Antibody variants against an Alphaproteobacteria toxin

The surface covered by this antibody Fv, on a toxin from Alphaproteobacteria, comprised a charged N-terminal helix, largely hydrophobic strands, a short loop and an arginine-rich helix near the C-terminus. The structures and binding effects described here are a model's predictions, presumably reasonable but never measured.

Target sequence: MSEYRLTQDADDDLLKLFLYGFETFGLAQAEAYRQDMTRCFQLLADNPRLGRKADEFAPGARRHEHANHVIFYDEQRDGVLIIGIVHERSLRRLGGAKTDR

Starting design: VH: QVQLVQSGAEVKKPGASVKVSCKASGYSNGMFLLNWMRQAPGQGLEWMGWIFYFFAKTTYADKFQGRVTFTLDTSISTAYMELSRLRSDDTAVYYCAREDLIFPRTGYWGQGTLVTVSS VL: DVVMTQSPLSLPVTLGQPASISCRSSQSLVDSNGDSYLHWYLQKPGQSPQLLIYLASNRASGVPDRFSGSGSGTDFTLKISRVEAEDVGVYYCMQNFQSPDTFGQGTKLEIK

The two are predicted to dock like this:
Amino acid sequence: MSEYRLTQDADDDLLKLFLYGFETFGLAQAEAYRQDMTRCFQLLADNPRLGRKADEFAPGARRHEHANHVIFYDEQRDGVLIIGIVHERSLRRLGGAKTDR
Amino acid sequence: QVQLVQSGAEVKKPGASVKVSCKASGYSNGMFLLNWMRQAPGQGLEWMGWIFYFFAKTTYADKFQGRVTFTLDTSISTAYMELSRLRSDDTAVYYCAREDLIFPRTGYWGQGTLVTVSS
Amino acid sequence: DVVMTQSPLSLPVTLGQPASISCRSSQSLVDSNGDSYLHWYLQKPGQSPQLLIYLASNRASGVPDRFSGSGSGTDFTLKISRVEAEDVGVYYCMQNFQSPDTFGQGTKLEIK
Repeated sequence: MSEYRLTQDADDDLLKLFLYGFETFGLAQAEAYRQDMTRCFQLLADNPRLGRKADEFAPGARRHEHANHVIFYDEQRDGVLIIGIVHERSLRRLGGAKTDR
Repeated sequence: QVQLVQSGAEVKKPGASVKVSCKASGYSNGMFLLNWMRQAPGQGLEWMGWIFYFFAKTTYADKFQGRVTFTLDTSISTAYMELSRLRSDDTAVYYCAREDLIFPRTGYWGQGTLVTVSS
Repeated sequence: DVVMTQSPLSLPVTLGQPASISCRSSQSLVDSNGDSYLHWYLQKPGQSPQLLIYLASNRASGVPDRFSGSGSGTDFTLKISRVEAEDVGVYYCMQNFQSPDTFGQGTKLEIK
């Protein structure tokens, strides 16, 4: 069966999203968004190549847009490893940075 | 809880180099930016650039381009900032600070490292 | 570079009274989604800076609700509804919308 796992950073990101949603919109909305995000993780586990290659941001990884966030993940033998959840605005900061050494 | 612990104060002569370390405690796979700032005595804050910990991708402020290098030793969860060809006006407290990628903000700062450049 | 201009630069305040700090950017800091990339920091005496407000109006974790931020685009305000002794220090606004990241000159808040 296809599985998803989260790195500790990705797990922390998901928690931060839930807490923000809870403070801003209340428990029901935060829970719904968390469930929607985890459904997206399962979709990626079932379809590891669904996301685009993310070489310009995270070489070797893939990225998938979901709502106002971008999910970074690695393909695994039996699914995916979710390595980070990045706000779309933070993505500009990564892509706009001058490549240096 | 995340903490950033920097190396101790340094005294350098003009023309030398300094290398400041910033060790992150706690678990992380590196999906964050580590910013470097400095603050001359009695002055405000100045941004020097960042390193994306996960891939060691760097951005330097133009003012420091060619004199500053950010590096990582991921085996010990430590980042470094090296500033070369030091001048007396490089005397400052140097800070590392973690920028979370899920919200575009910088919330965790190191304690600072005083670098004094005097002849 | 985006120039960040704070006023006042020195702010003596009586305990329990409100305080207000202004920050103006030389260019707009708002993105296409309406978020302004303006953040407020407090540097208490002898300490490193700490985040108070991010994206103009959001309080960071652990920041008391007497702190509030407002504004959009180029004009921003940090307010403290009732100043306490622990609020002493230098307040900085900072933008990370356009490289290089830049800070205001700082506002030194003191109890008079």

Numbering is sequential along each chain. Antibody residues are marked heavy or light, and all others belong to the toxin. The baseline is the best design at each point.

1. The first variant changed light aspartate 31 to tryptophan, replacing a residue that only grazed Arg89. Predicted binding was essentially unchanged, and the starting design remained the baseline. The indole lay against Arg92, but heavy Asp100 lost its salt bridge to Lys16, so gains and losses may have cancelled.

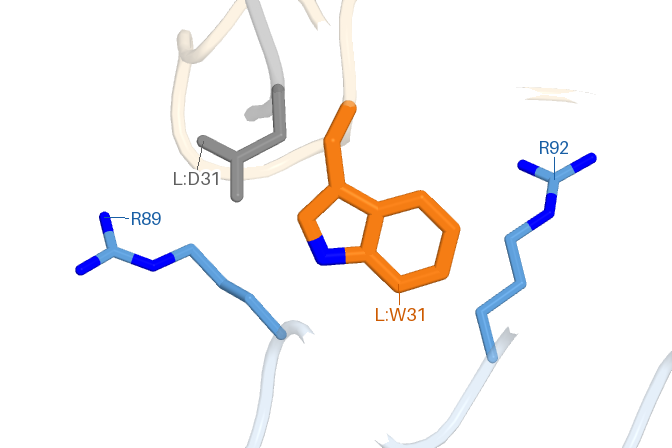
Light aspartate 31 to tryptophan, with the old side chain in gray, the new one in orange, and toxin Arg89 and Arg92 in blue. In every panel, a dashed line is a polar contact in that particular model; the discussion ignores those that don't recur across predictions.

2. Heavy tyrosine 27 to leucine altered a CDR-H1 position with no consistent toxin contact. The mutation was predicted to be harmless but was not kept. Leucine made no lasting contact either, which probably explains the indifference.

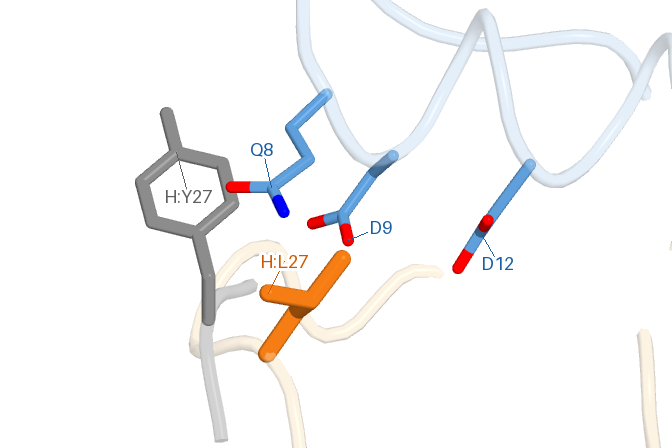
Heavy tyrosine 27 to leucine, with Gln8, Asp9 and Asp12.

3. Heavy serine 28 to isoleucine was paired with heavy asparagine 29 to serine. The original serine had hydrogen-bonded to Asp9, and the asparagine had rested against it. The predicted effect was positive, and both mutations entered the baseline. Heavy Ile28 only brushed Asp12, while heavy Ser29 hydrogen-bonded to Asp13. Elsewhere, heavy Met31 reached Gly84 and heavy Phe52 reached Phe57. The loops may have settled more snugly, though neither mutation can be credited alone.

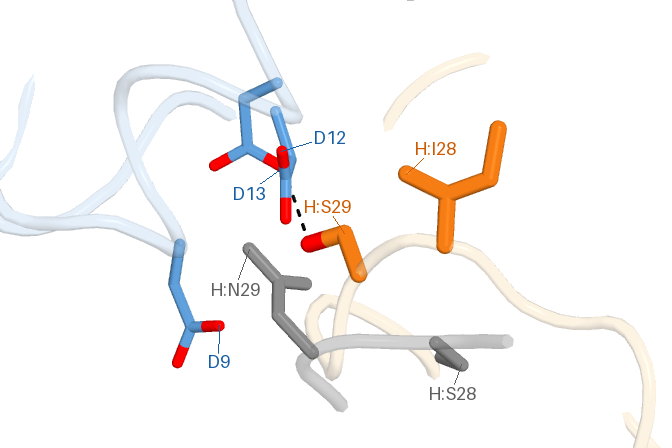
Heavy serine 28 to isoleucine and asparagine 29 to serine, with Asp9, Asp12 and Asp13, the old binder overlaid on the new pose.

4. This variant combined heavy leucine 33 to glutamine with light phenylalanine 97 to glutamate. The leucine had touched Arg93 and Leu94, and the phenylalanine Arg92. A large predicted loss followed, and the baseline stood. The antibody could not be placed reliably, leaving the new contacts unknown. Possibly this helix needed nonpolar cover despite its positive charge.

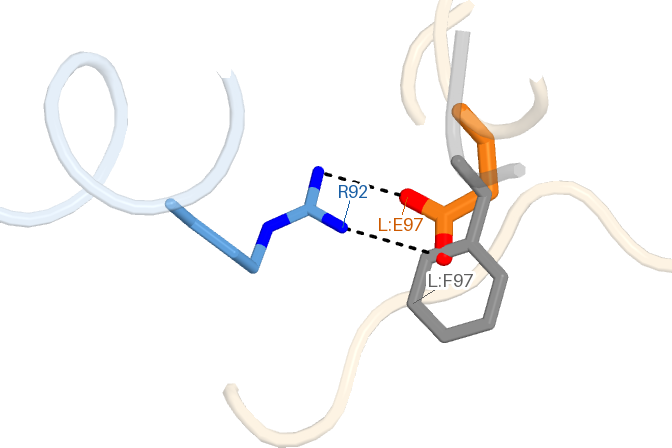
Light phenylalanine 97 to glutamate, with Arg92.

5. In CDR-H3, heavy glutamate 99 to tyrosine accompanied heavy leucine 101 to valine. The glutamate had formed a salt bridge with Arg93, while the leucine side chain had met Val86, Ser90 and Leu94. Predicted binding was reduced, and neither was kept. The antibody shifted, and the tyrosine hydrogen-bonded to Ser90. Valine preserved the backbone hydrogen bonds to His87 and Ser90 but missed Val86 and Leu94. Either the lost charge pairing or the shorter reach could have been responsible.

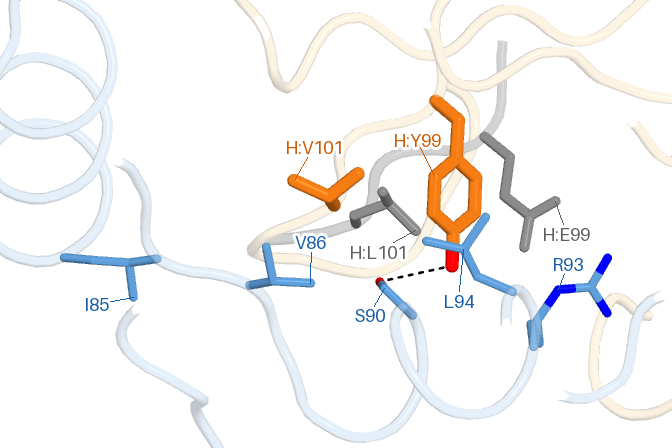
Heavy glutamate 99 to tyrosine and leucine 101 to valine, with Val86, Ser90, Arg93 and Leu94.

6. Heavy tryptophan 50 to aspartate replaced a ring lying against Arg93 and Leu94. The mutation was predicted to be harmful and was dropped. No dependable model of the complex emerged. A short carboxylate presumably could not replace the broad surface that an indole offers arginine and leucine.

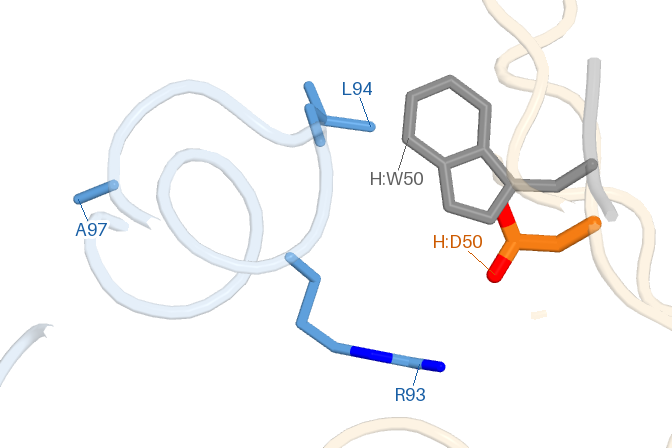
Heavy tryptophan 50 to aspartate, with Arg93, Leu94 and Ala97.

7. Heavy isoleucine 102 to leucine reshaped a CDR-H3 side chain that touched Asp13, Lys16 and Leu17. The predicted gain was large, and this variant became the baseline. Leucine kept those helix contacts and also reached Ile85 and Val86 on the strand. As the two residues are isomers, shape was the likely cause: branching farther from the backbone may have fitted better between helix and strand.

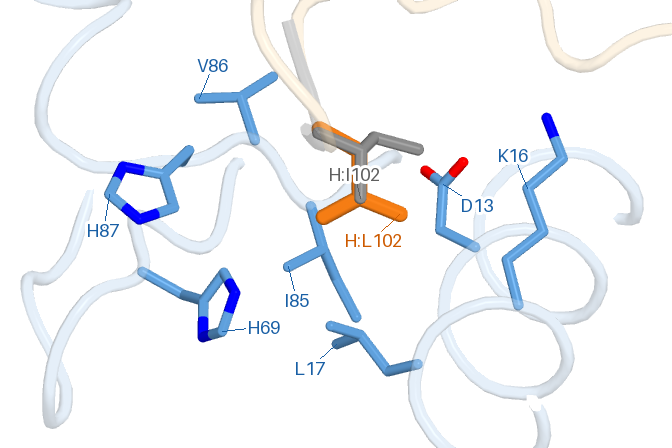
Heavy isoleucine 102 to leucine, with Asp13, Lys16, Leu17, Ile85 and Val86.

8. Heavy glycine 30 to lysine came with heavy leucine 101 to glutamine. The glycine backbone had hydrogen-bonded to Asp9, and the leucine had contacted Val86 and Ser90. The predicted effect was strongly negative, so both were discarded. Lysine scarcely reached Asp9. Glutamine added hydrogen bonds to Asp13 and the Ile85 backbone, while heavy Ser29 lost its bond to Asp13. Losing glycine's flexibility or burying an amide may have outweighed the new bonds.

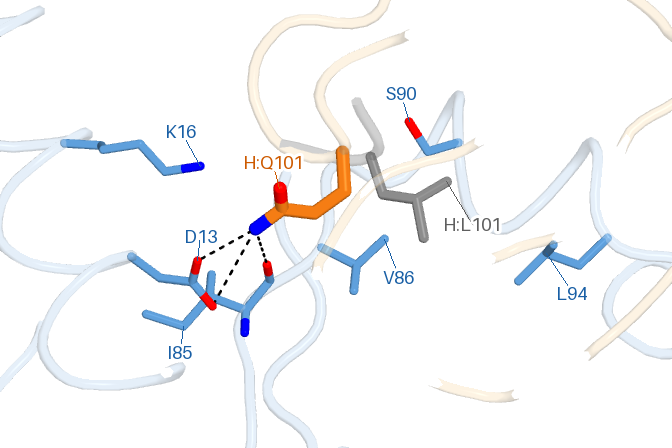
Heavy leucine 101 to glutamine, with Asp13, Ile85, Val86 and Ser90.

9. Heavy asparagine 35 to tyrosine was combined with heavy leucine 102 to histidine. The asparagine had hydrogen-bonded to Arg93, and the leucine had bridged the N-terminal helix and the strand. Predicted binding was sharply reduced, leaving the baseline in place. Tyrosine made only marginal contact with Arg93. Histidine hydrogen-bonded to Asp13 but gave up Leu17, Ile85 and Val86. A polar ring probably suited those hydrophobic neighbors poorly, although either mutation could have done the damage.

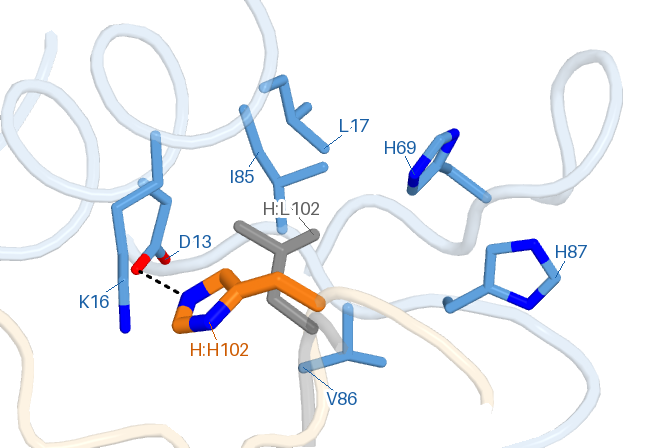
Heavy leucine 102 to histidine, with Asp13, Leu17, Ile85 and Val86.

10. Heavy phenylalanine 52 to asparagine changed a CDR-H2 residue that rested on Phe57 and Leu94. The result was a predicted loss, and phenylalanine stayed. Asparagine lost Phe57 and only skimmed Leu94, suggesting that spanning the two took a large nonpolar side chain.

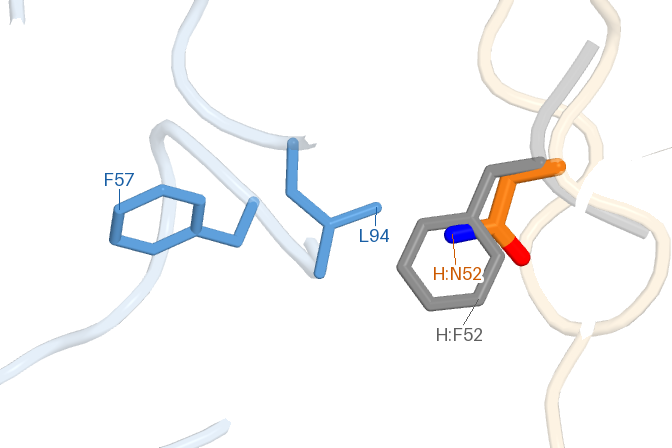
Heavy phenylalanine 52 to asparagine, with Phe57 and Leu94.

11. Heavy leucine 101 to glutamine returned, now with light aspartate 35 to glutamate. The leucine had lain against Val86 and Ser90, and the aspartate had formed a salt bridge with Arg89. The pair was predicted to be harmful and was set aside. Glutamine again bonded to Asp13 and Ile85 but lost the backbone bond to Ser90. The longer glutamate found no stable partner, so charge alone apparently did not secure Arg89. The two effects could not be separated.

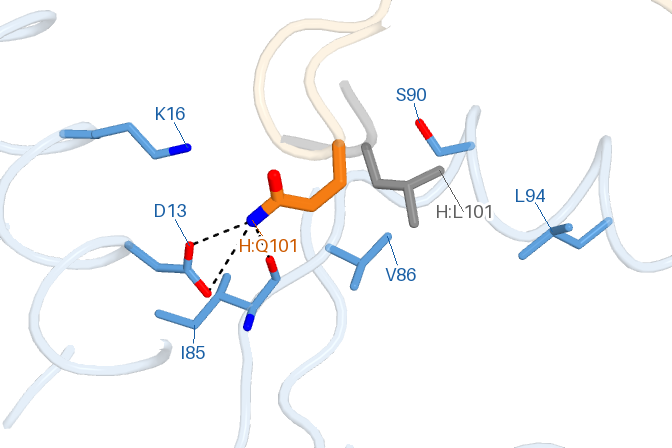
Heavy leucine 101 to glutamine, with Asp13, Ile85, Val86 and Ser90.

12. Heavy proline 104 to leucine replaced a residue touching His87. The predicted effect was about neutral, and proline was retained. Leucine reached Arg89 and Ser90 as well; the contacts did not explain why this brought no benefit.

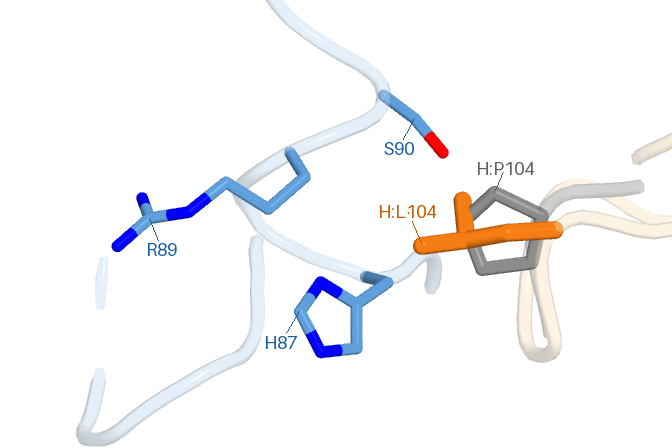
Heavy proline 104 to leucine, with His87, Arg89 and Ser90.

13. Heavy leucine 102 to phenylalanine enlarged the side chain set among Asp13, Lys16, Leu17, Ile85 and Val86. Predicted binding was greatly reduced, so leucine stayed. The ring gained His69 but lost Val86, while heavy Phe103 left Lys16 and heavy Pro104 left His87. The extra bulk probably disturbed the loop's fit.

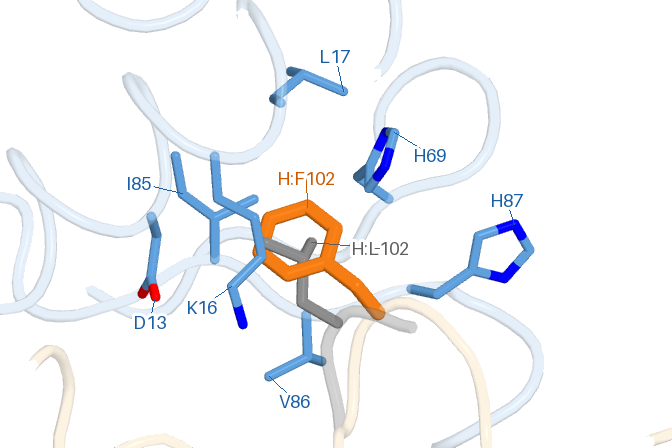
Heavy leucine 102 to phenylalanine, with Lys16, Leu17, His69, Val86 and His87.

14. Heavy phenylalanine 54 to asparagine was joined by light asparagine 96 to isoleucine. The phenylalanine had lain against Asp9 and Ile83, and the light-chain asparagine had just brushed Arg93. Predicted binding was improved, and both were carried forward. Heavy Asn54 hydrogen-bonded to Asp9, light Ile96 settled against Arg93, and heavy Ser29 switched from Asp13 to Asp12. A polar partner for the carboxylate, nonpolar cover for the arginine, or both may have helped.

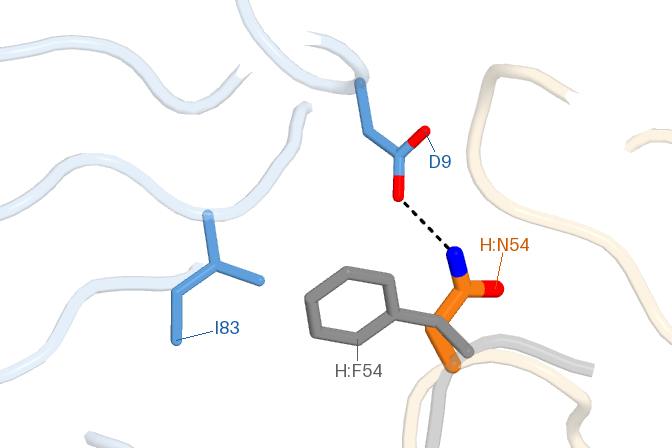
Heavy phenylalanine 54 to asparagine, with Asp9 and Ile83.

15. Heavy asparagine 35 to aspartate and light aspartate 101 to glutamate altered two partners of Arg93, which had supplied a hydrogen bond and a salt bridge respectively. Predicted binding was about unchanged, and the baseline held. Both new residues formed salt bridges with Arg93. With heavy Glu99 also present, a third carboxylate may have had little to add.

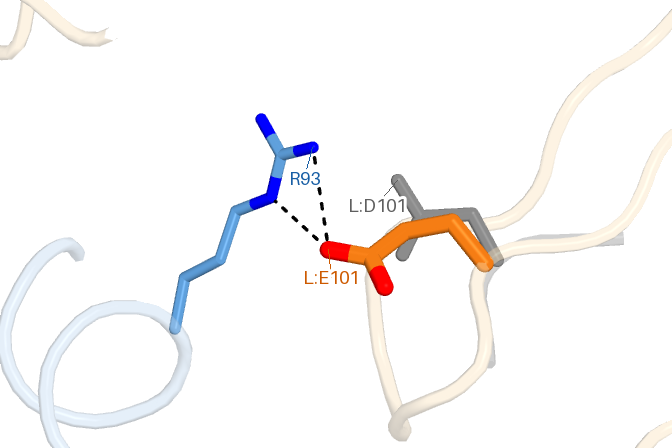
Light aspartate 101 to glutamate, with Arg93.

Variant 14 was the best overall, a large predicted gain over the start. It carried heavy Ile28, Ser29, Asn54 and Leu102, together with light Ile96.

Final design: VH: QVQLVQSGAEVKKPGASVKVSCKASGYISGMFLLNWMRQAPGQGLEWMGWIFYNFAKTTYADKFQGRVTFTLDTSISTAYMELSRLRSDDTAVYYCAREDLLFPRTGYWGQGTLVTVSS VL: DVVMTQSPLSLPVTLGQPASISCRSSQSLVDSNGDSYLHWYLQKPGQSPQLLIYLASNRASGVPDRFSGSGSGTDFTLKISRVEAEDVGVYYCMQIFQSPDTFGQGTKLEIK

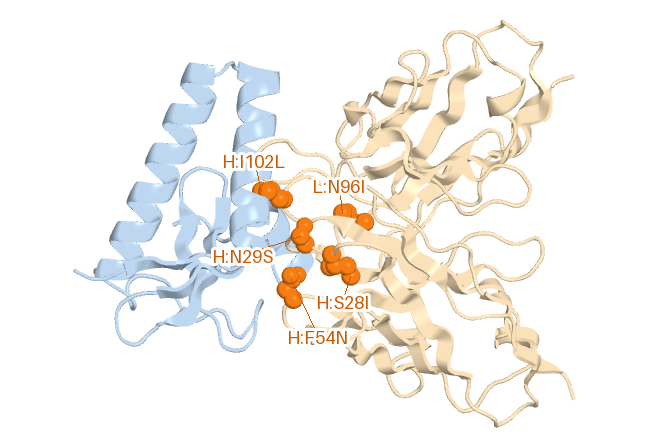
The final complex, with the toxin pale blue, the antibody pale orange and side chains that differ from the start as orange spheres.

The predictions favored an aliphatic center in CDR-H3. Heavy position 102, between Leu17, Ile85 and Val86, clearly preferred leucine to isoleucine or phenylalanine. Beside it, heavy Leu101 covered Val86 and Leu94 while its backbone bonded to His87 and Ser90. Polar residues at either position fared poorly, though they appeared only in paired mutations.

The C-terminal helix was best served by aromatic heavy Trp50 and Phe52, and probably by nonpolar heavy Leu33, light Ile96 and light Phe97. Its charges were met by heavy Glu99 and light Asp101 at Arg93, and by light Asp35 at Arg89. Along the acidic side of the N-terminal helix, the favored design used small hydrogen-bonding residues at heavy positions 29, 30 and 54. The predictions argued against trading hydrophobic cover on the C-terminal helix for polar groups, placing a ring at heavy position 102 and, less certainly, disturbing the arginine salt bridges.